The surface to be bound here is mostly loop, with acidic side chains scattered among prolines, glycines and small nonpolar groups. A binder has to cover the greasy patches without burying a charge that has no partner. The target is a bacterial cupin type-2 domain-containing protein, and the binder is an antibody Fv.

Target sequence: MPNILRATDRPTDAPRTIKFEGGHYGADVSFFAVVSDPGKRVGLHVHPYTEIWMVQEGMVRFRAGEEIVEAEPGDIMIVEPETAHGFENIGDGVLKMMCIHDAPGITQTFLDPDDA

Starting Fv: VH: DVQLQESGPSLVKPSQTLSLTCSVTGDASKVKLMSWIRKFPGNRLEYMGYVNLNDITYYNPSLKSRISITRDTSKNQYYLDLNSVTTEDTATYYCANEYYGYWGQGTLVTVSA VL: DIVLTQSPATLSVTPGNSVSLSCRASQSVDFSLHWYQQKSHESPRLLIKYVRRLESGIPSRFSGSGSGTDFTLSINSVETEDFGMYFCQQTETEHQTFGGGTKLEIK

Folding the sequences together gives this model.
Amino acid sequence: MPNILRATDRPTDAPRTIKFEGGHYGADVSFFAVVSDPGKRVGLHVHPYTEIWMVQEGMVRFRAGEEIVEAEPGDIMIVEPETAHGFENIGDGVLKMMCIHDAPGITQTFLDPDDA
Amino acid sequence: DVQLQESGPSLVKPSQTLSLTCSVTGDASKVKLMSWIRKFPGNRLEYMGYVNLNDITYYNPSLKSRISITRDTSKNQYYLDLNSVTTEDTATYYCANEYYGYWGQGTLVTVSA
Amino acid sequence: DIVLTQSPATLSVTPGNSVSLSCRASQSVDFSLHWYQQKSHESPRLLIKYVRRLESGIPSRFSGSGSGTDFTLSINSVETEDFGMYFCQQTETEHQTFGGGTKLEIK
Repeated sequence: MPNILRATDRPTDAPRTIKFEGGHYGADVSFFAVVSDPGKRVGLHVHPYTEIWMVQEGMVRFRAGEEIVEAEPGDIMIVEPETAHGFENIGDGVLKMMCIHDAPGITQTFLDPDDA
Repeated sequence: DVQLQESGPSLVKPSQTLSLTCSVTGDASKVKLMSWIRKFPGNRLEYMGYVNLNDITYYNPSLKSRISITRDTSKNQYYLDLNSVTTEDTATYYCANEYYGYWGQGTLVTVSA
Repeated sequence: DIVLTQSPATLSVTPGNSVSLSCRASQSVDFSLHWYQQKSHESPRLLIKYVRRLESGIPSRFSGSGSGTDFTLSINSVETEDFGMYFCQQTETEHQTFGGGTKLEIK
């Protein structure tokens, strides 16, 4: 029997964005499955590992290093270690994307501590 | 690949400032954070602090009043200044990007009158 | 400060035998625990990052395990080039810390 984390087992008041740390299950990757309303943003932060973003629904503005990029469903962004990055939902509806972290646990350091 | 090399004086007098340079060669674009770490006689390692490409620094609280870590990435160099040294600052000093496993060769600094 | 306590301080082993080195953290470091080898007059060499992720070029006789506060570095069938100092390091916090080390020496 595979190890299954059922959506119906999550508390009804749990955040819509899912945080998954793979180390608890013998995996070397982690992720956020992001759900974000229009106009919401995550401030600039860094990780000591590579992060991969894939947009599944909506439109997003990525900031990565000195680049500002707008992305649509199916687009993939790869962020190198210690590169400052963040995002904003610039669409009219919900933003859904996968943010895959190349580590068994998630570590984030925000450039502005108030954004944590 | 990336190579790191420390340079600076091997002998410093008490009360002076210890100044070291870390030079980065090879694929320097992979180095977005540089740490300074020292090893005391007796094999104890101490993390001193870091600077990143956004000039955010962290300093070990035990050194906070005496330490400065800076960079000039146009020269691919990172700098350590440690003020008001005593003989207890005698150690081998390393620059490192430990996430990728890049360490300099280390430079022994002796603080002696 | 997160204190990393390594035990034993010295471990004597006959080549060919297997050993385990312990690193215990004073509070959870999640999975941000890394292992280094340092031989005399050399820089530290990263062996394992994030508990069990073996670095490229490191022999498969090295492995790591643990999570949270209790971590182990295992060396299966120790070879003569394995003797030296072993350090654990945590990077869960900005105030990164190292263990006091375990000296692996020939019995």

Every complex described here is a model, and every binding outcome is a prediction drawn from those models, not a measurement. Antibody residues carry H: or L: for the heavy or light chain, target residues have no prefix, and numbering runs sequentially along each chain. Each mutant is compared with the parent sequence, the best design up to that point.

## Mutant 1: L:Y50R, L:R52G

Making L:Y50R and L:R52G in CDR-L2 sharply decreases predicted affinity. In the parent sequence, L:Y50 lies against A103 and P104, while L:R52 hydrogen-bonds to the G26 backbone. The mutant cannot be placed reliably, so its contacts are unknown. Putting a charge by a nonpolar patch and deleting a hydrogen-bonding side chain could both hurt.

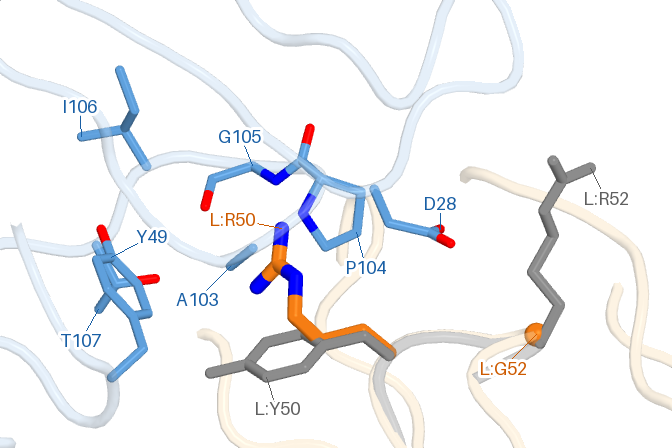
L:Y50R and L:R52G laid onto the parent's pose near D28, A103 and P104, with old side chains gray, new ones orange and target residues blue. These views use one predicted model apiece and draw its polar contacts as dashes; the text goes by what most predictions agree on, which may be fewer bonds.

## Mutant 2: H:I56V, L:Y50F

With H:I56V and L:Y50F, the modelled interaction is essentially unchanged. The shorter valine in CDR-H2 only grazes L111, where isoleucine packed against it. Phenylalanine still covers A103 and P104, suggesting that the ring matters more than the hydroxyl. Neither swap is kept.

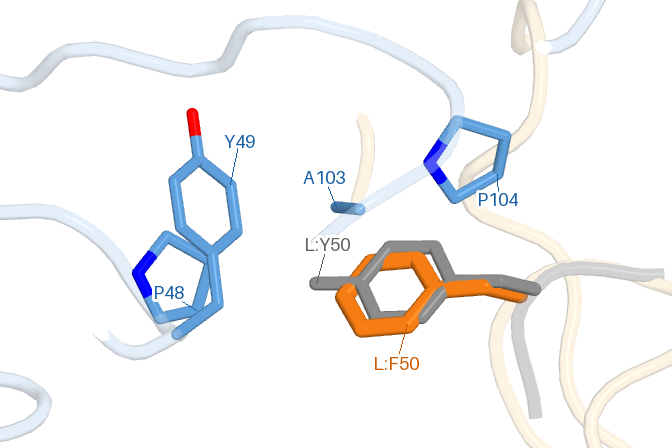
L:Y50F beside A103 and P104.

## Mutant 3: H:Y99A, L:E94Q

Together, H:Y99A and L:E94Q are predicted to boost binding. The CDR-H3 tyrosine touched P48, Y49 and P81, whereas alanine reaches only P81. In CDR-L3, glutamine gives up a glancing contact with T109. Lost contacts do not explain a gain, though less crowding or one less negative charge near an acidic surface might. Both swaps enter the parent sequence.

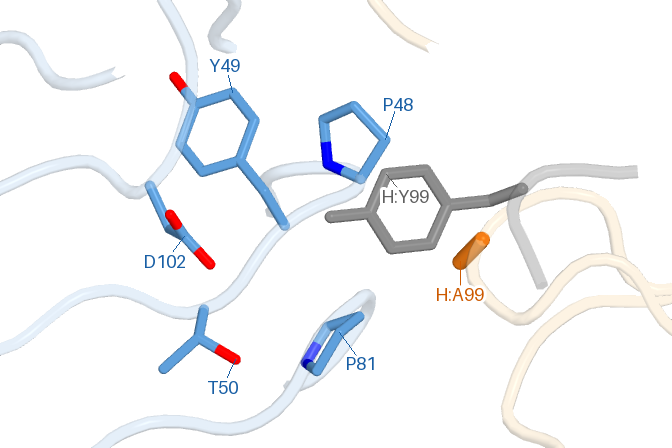
H:Y99A with P48, Y49 and P81.

## Mutant 4: L:F31L, L:S32Y, L:Y50F

The modelled interaction gets much weaker with L:F31L, L:S32Y and L:Y50F, and no trustworthy pose emerges. In the parent's CDR-L1, L:F31 sits against G23, H24 and P104, and L:S32 brushes T107. Since L:Y50F was tolerated in mutant 2, suspicion falls on losing the ring at L:31 or adding bulk at L:32.

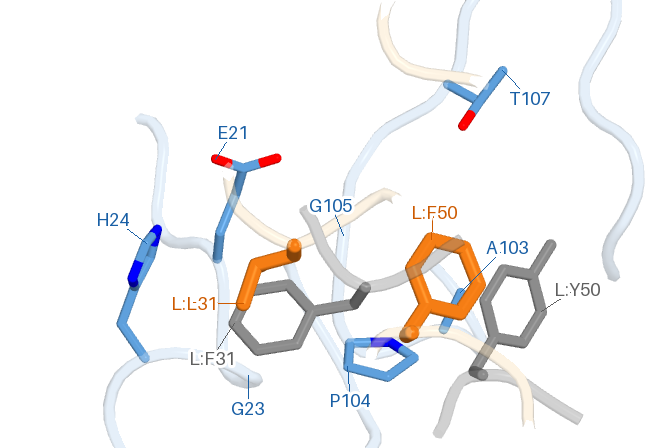
L:F31L and L:Y50F around G23, H24, A103 and P104.

## Mutant 5: H:Y100F, L:S32A, L:R53L

For H:Y100F, L:S32A and L:R53L, the predicted effect is strongly negative, and the binding geometry is uncertain. The first two remove hydroxyls from residues next to P81 and T107. The third looks more drastic: L:R53 in CDR-L2 holds D102 by a salt bridge and a backbone hydrogen bond, and leucine's side chain can make neither. That is the likeliest cause, though it is not tested alone.

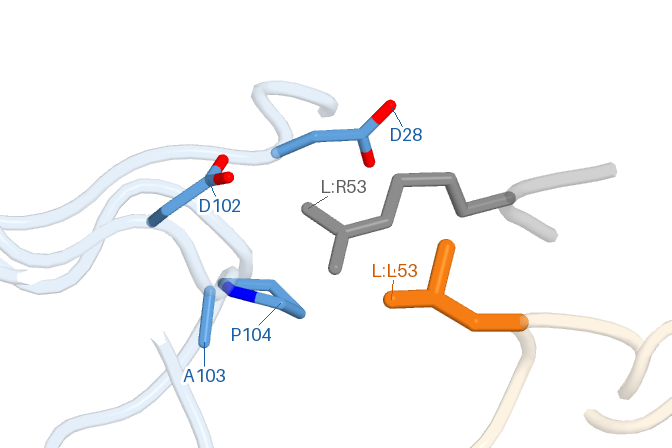
L:R53L near D28 and D102.

## Mutant 6: H:L33F, H:I56L, L:R52T

Predicted affinity holds steady with H:L33F, H:I56L and L:R52T. The new H:F33 in CDR-H1 still rests on E82, and H:L56 on L111. Threonine loses the arginine's links to G26 and D28, but the pose shifts and H:Y50 gains a hydrogen bond to E82, which may compensate. The parent sequence stays.

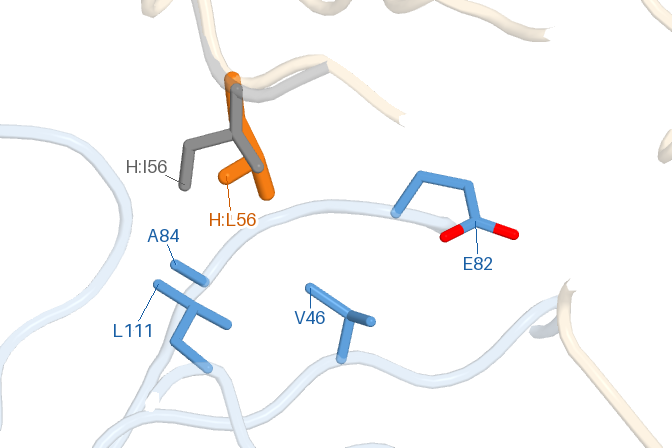
H:I56L near V46 and L111, with the old binder laid onto the new pose.

## Mutant 7: H:N52H, H:E98L, L:D30S

Predicted affinity increases with H:N52H, H:E98L and L:D30S. In CDR-H2, asparagine had no lasting contact, but histidine reaches V46 and hydrogen-bonds to the E82 backbone. Serine in CDR-L1 removes a negative charge that sat close to E21. H:98 in CDR-H3 stays off the target, although it too sheds an acid, and neighboring H:A99 now meets P48. New contacts and reduced repulsion may both help, and all three swaps are carried forward.

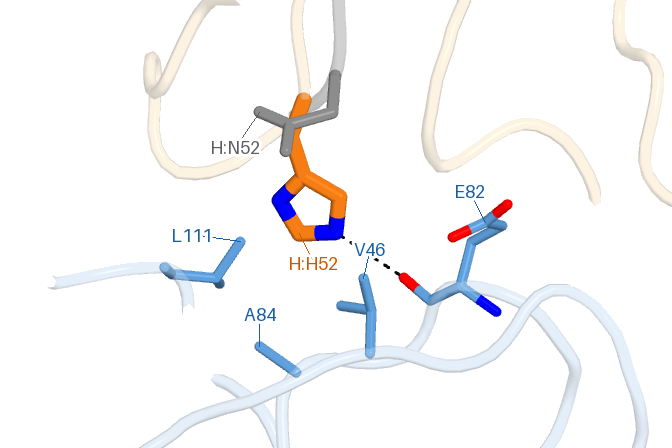
H:N52H with V46 and E82.

## Mutant 8: H:L53V, L:S32N, L:V51I

The modelled interaction gets stronger with H:L53V, L:S32N and L:V51I. H:53 in CDR-H2 and L:51 in CDR-L2 have no stable target contact before or after, and asparagine skims T107 just as serine did. Elsewhere, L:F31 adds G105, while L:R53 loses some packing against D102. The contacts say little about why this helps, and the benefit may come through loop shape. This becomes the parent sequence.

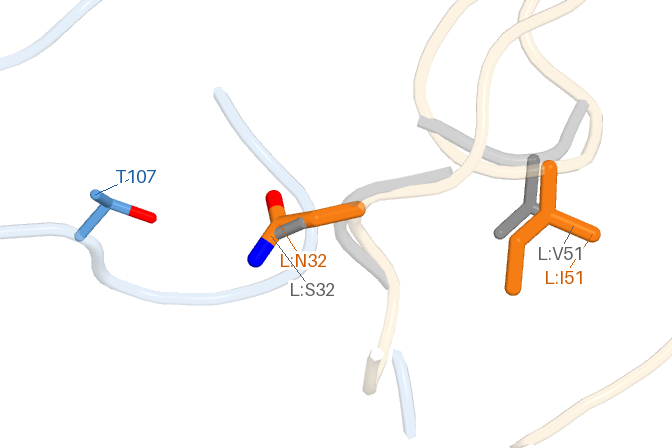
L:S32N and L:V51I, with T107 drawn.

## Mutant 9: H:I56F, L:F31L

Pairing H:I56F with L:F31L is predicted to diminish binding. The larger H:F56 spreads from L111 to L44 and D112, yet H:H52 leaves V46. Leucine at L:31 picks up E21 but loses P104, and L:R53 drops its hydrogen bond to the D102 backbone. The added contacts seem poor replacements for those lost, and the mutant is set aside.

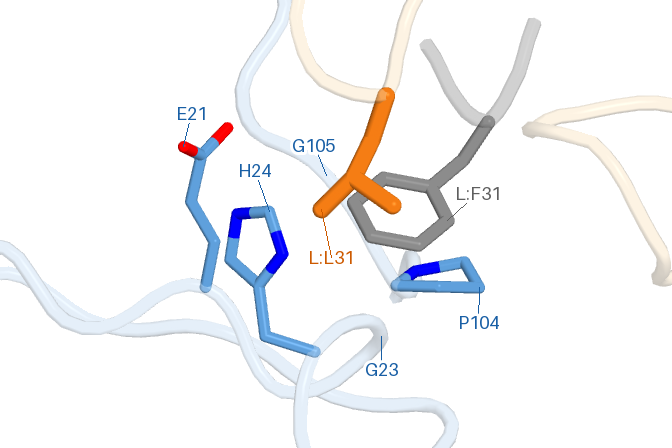
L:F31L among E21, G23, H24, P104 and G105.

## Mutant 10: L:F31L, L:T91S, L:H95P

Predicted affinity falls steeply with L:F31L, L:T91S and L:H95P. Leucine again trades P104 for E21. In CDR-L3, serine gains a faint touch on T107, while L:95 remains out of contact. The heavy chain gains backbone hydrogen bonds to E82 but loses contacts with V46, T83 and L111, so light-chain swaps appear to unsettle the wider interface.

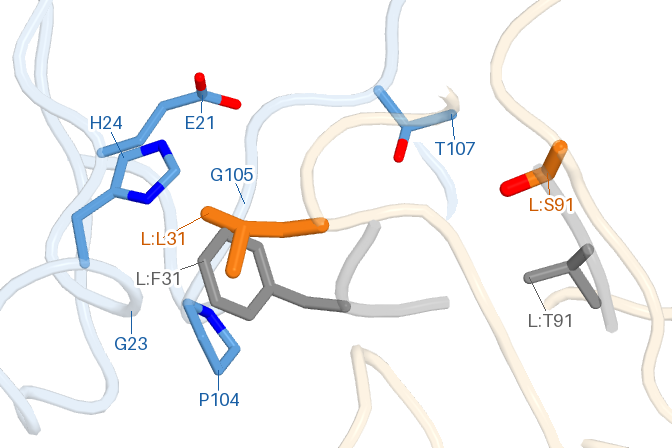
L:F31L and L:T91S near E21, P104 and T107.

## Mutant 11: H:N54L, L:T91S, L:T93Q

The predicted effect of H:N54L, L:T91S and L:T93Q is neutral. In CDR-H2, asparagine packed against L111, while leucine only skirts it and A84, so the greasier side chain finds no better fit. Neither CDR-L3 position engages the target before or after. None of the swaps is retained.

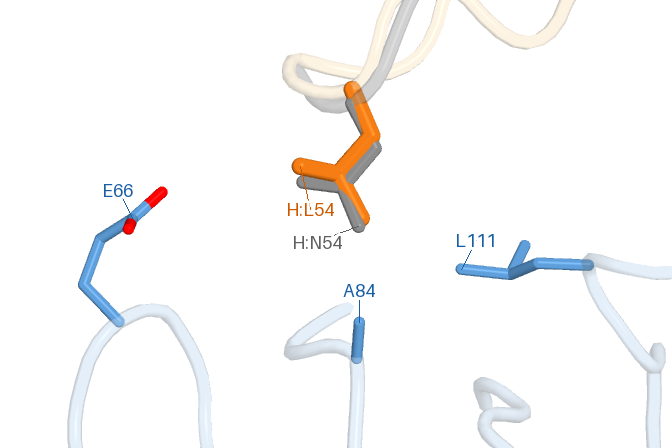
H:N54L beside A84 and L111.

## Mutant 12: H:Y100L, L:Y50H, L:R52L

Combining H:Y100L, L:Y50H and L:R52L makes the modelled interaction far weaker. H:L100 scarcely reaches P81, which tyrosine covered, and L:H50 keeps P104 but loses A103. L:L52 retains neither the G26 hydrogen bond nor the D28 salt bridge. Three contact points erode at once, so the blame cannot be divided.

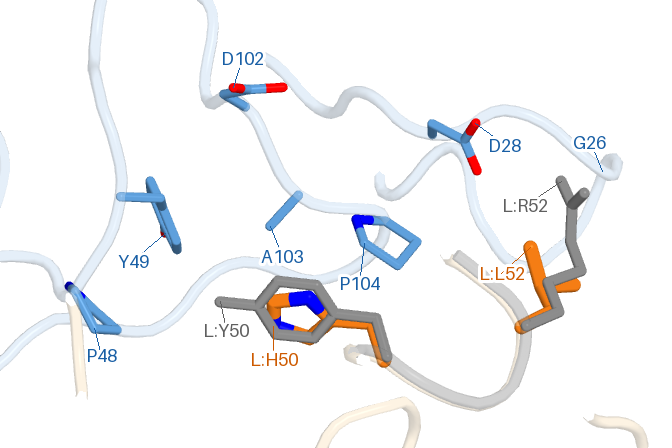
L:Y50H and L:R52L with G26, D28, A103 and P104.

## Mutant 13: H:N54L, L:F31L

With H:N54L and L:F31L, predicted affinity decreases. H:L54 makes only light contact with L44, A84 and L111. L:L31 misses P104, the L:R53 salt bridge to D102 disappears, and H:H52 comes off V46. Because H:N54L was tolerated in mutant 11, L:F31L is the stronger suspect. A flat ring probably fits against proline and glycine better than a branched chain does.

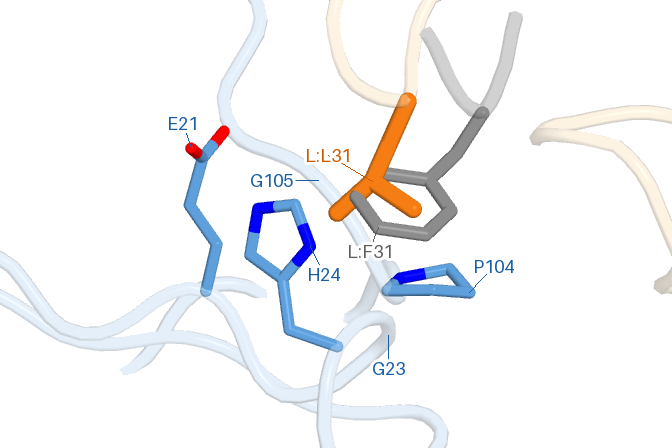
L:F31L beside G23, H24 and P104.

## Mutant 14: H:N54F, L:F31L, L:R52G

The trio H:N54F, L:F31L and L:R52G is predicted to diminish binding greatly. H:F54 leaves L111 for L44, G65 and A84. L:L31 again lacks P104, glycine abandons G26 and D28, and L:R53 loses its bridge to D102. With both arginine salt bridges gone, the light chain plausibly has too little holding it in place.

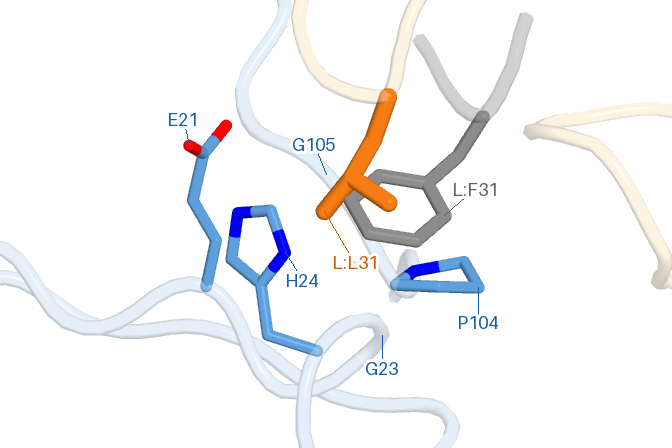
L:F31L with E21, H24, P104 and G105.

## Mutant 15: H:I56V, L:F31I, L:R52T

H:I56V, L:F31I and L:R52T have a large negative predicted effect. Valine maintains contact with L111. Isoleucine keeps P104 but loses H24, so it too covers only part of the phenylalanine's footprint. Threonine releases G26 and D28, and L:R53 loses its backbone hydrogen bond. L:R52T was tolerated in mutant 6, but that design had a shifted pose and still carried L:F31.

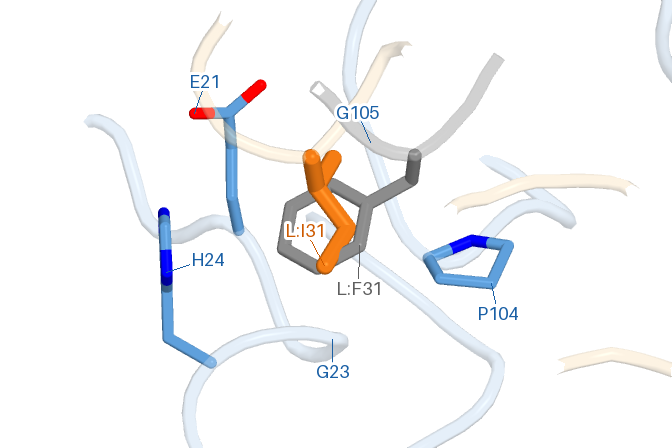
L:F31I near G23, H24 and P104.

## Mutant 16: L:F31L, L:T91S

The modelled interaction weakens markedly with L:F31L and L:T91S. Leucine exchanges P104 for E21, serine brushes T107, and the L:R53 salt bridge is lost. This is mutant 10 without L:H95P, so the proline is not needed for a large drop. L:T91S was harmless in mutant 11, which points to the missing ring, perhaps aggravated by the serine.

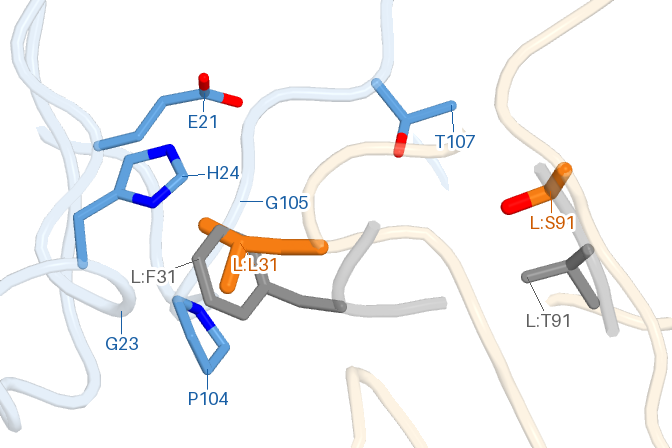
L:F31L and L:T91S beside H24, P104 and T107.

## Mutant 17: H:N54I, L:R52N

Predicted affinity goes down with H:N54I and L:R52N. Isoleucine preserves the contact with L111. Asparagine, shorter than arginine and uncharged, just reaches D28 and loses both the salt bridge and the G26 hydrogen bond. That loss is the more evident explanation.

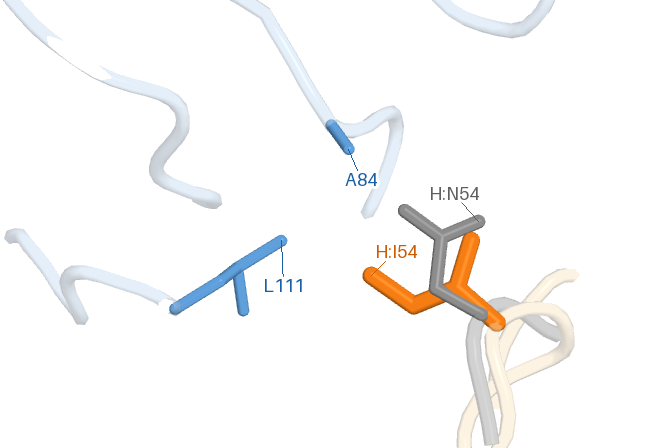
H:N54I next to A84 and L111.

## Mutant 18: H:H52E, H:A99F, L:Q94M

Introducing H:H52E, H:A99F and L:Q94M is predicted to diminish binding severely. Glutamate forfeits the histidine's contacts with V46 and E82 and brings a negative charge toward an acidic loop. Phenylalanine adds bulk but, like alanine, touches only P48. Methionine loses a slight contact with T109, and H:N54 slips off L111. The swaps undo the chemistry of earlier gains, although their separate effects are unknown.

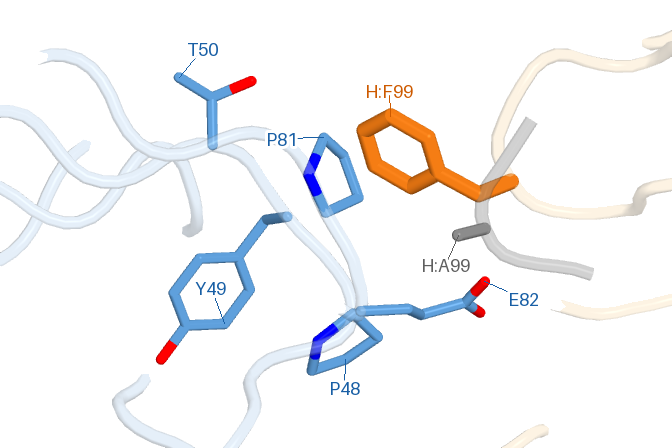
H:A99F among P48, Y49 and P81.

## What this target wants

The best design is mutant 8, whose predicted binding is far stronger than the starting Fv's and whose interface is modelled with confidence. It carries H:N52H, H:L53V, H:E98L, H:Y99A, L:D30S, L:S32N, L:V51I and L:E94Q.

Final Fv: VH: DVQLQESGPSLVKPSQTLSLTCSVTGDASKVKLMSWIRKFPGNRLEYMGYVHVNDITYYNPSLKSRISITRDTSKNQYYLDLNSVTTEDTATYYCANLAYGYWGQGTLVTVSA VL: DIVLTQSPATLSVTPGNSVSLSCRASQSVSFNLHWYQQKSHESPRLLIKYIRRLESGIPSRFSGSGSGTDFTLSINSVETEDFGMYFCQQTETQHQTFGGGTKLEIK

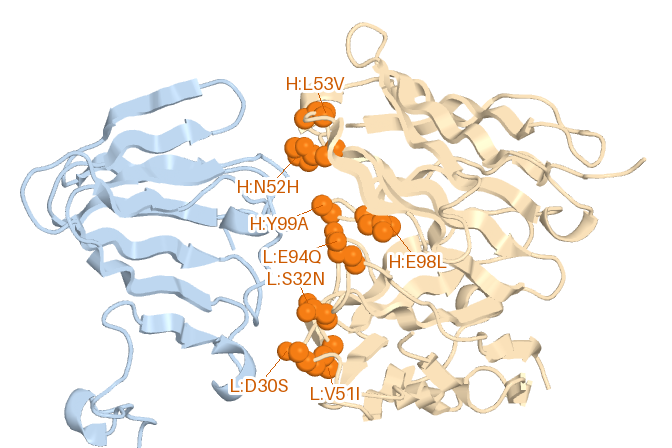
The final complex, with the target pale blue, the binder pale orange and side chains that differ from the start as orange spheres.

On the light chain, the predictions favor two aromatic rings and two arginines. L:F31 spans G23, H24, P104 and G105, and a tyrosine or phenylalanine at L:50 covers A103 and P104. L:R52 pairs with D28 and L:R53 with D102, each also hydrogen-bonding to target backbone. Every mutant lacking L:F31 fares worse in the models, as does every one lacking L:R52 except the one with a shifted pose.

On the heavy chain, they favor a lysine at H:32 to pair with E80, a histidine at H:52 to reach V46 and the E82 backbone, and a small H:99 beside a tyrosine at H:100 that covers P81. H:L33 rests on E82, while H:N54 and a medium-sized aliphatic residue at H:56 meet L111, where greasier or larger side chains show no predicted gain.

Since the swaps all come in groups, these preferences are inferences. The predictions argue against placing acids near this acidic surface, trading the light-chain rings for aliphatic or charged groups, and shortening the arginines that reach its aspartates.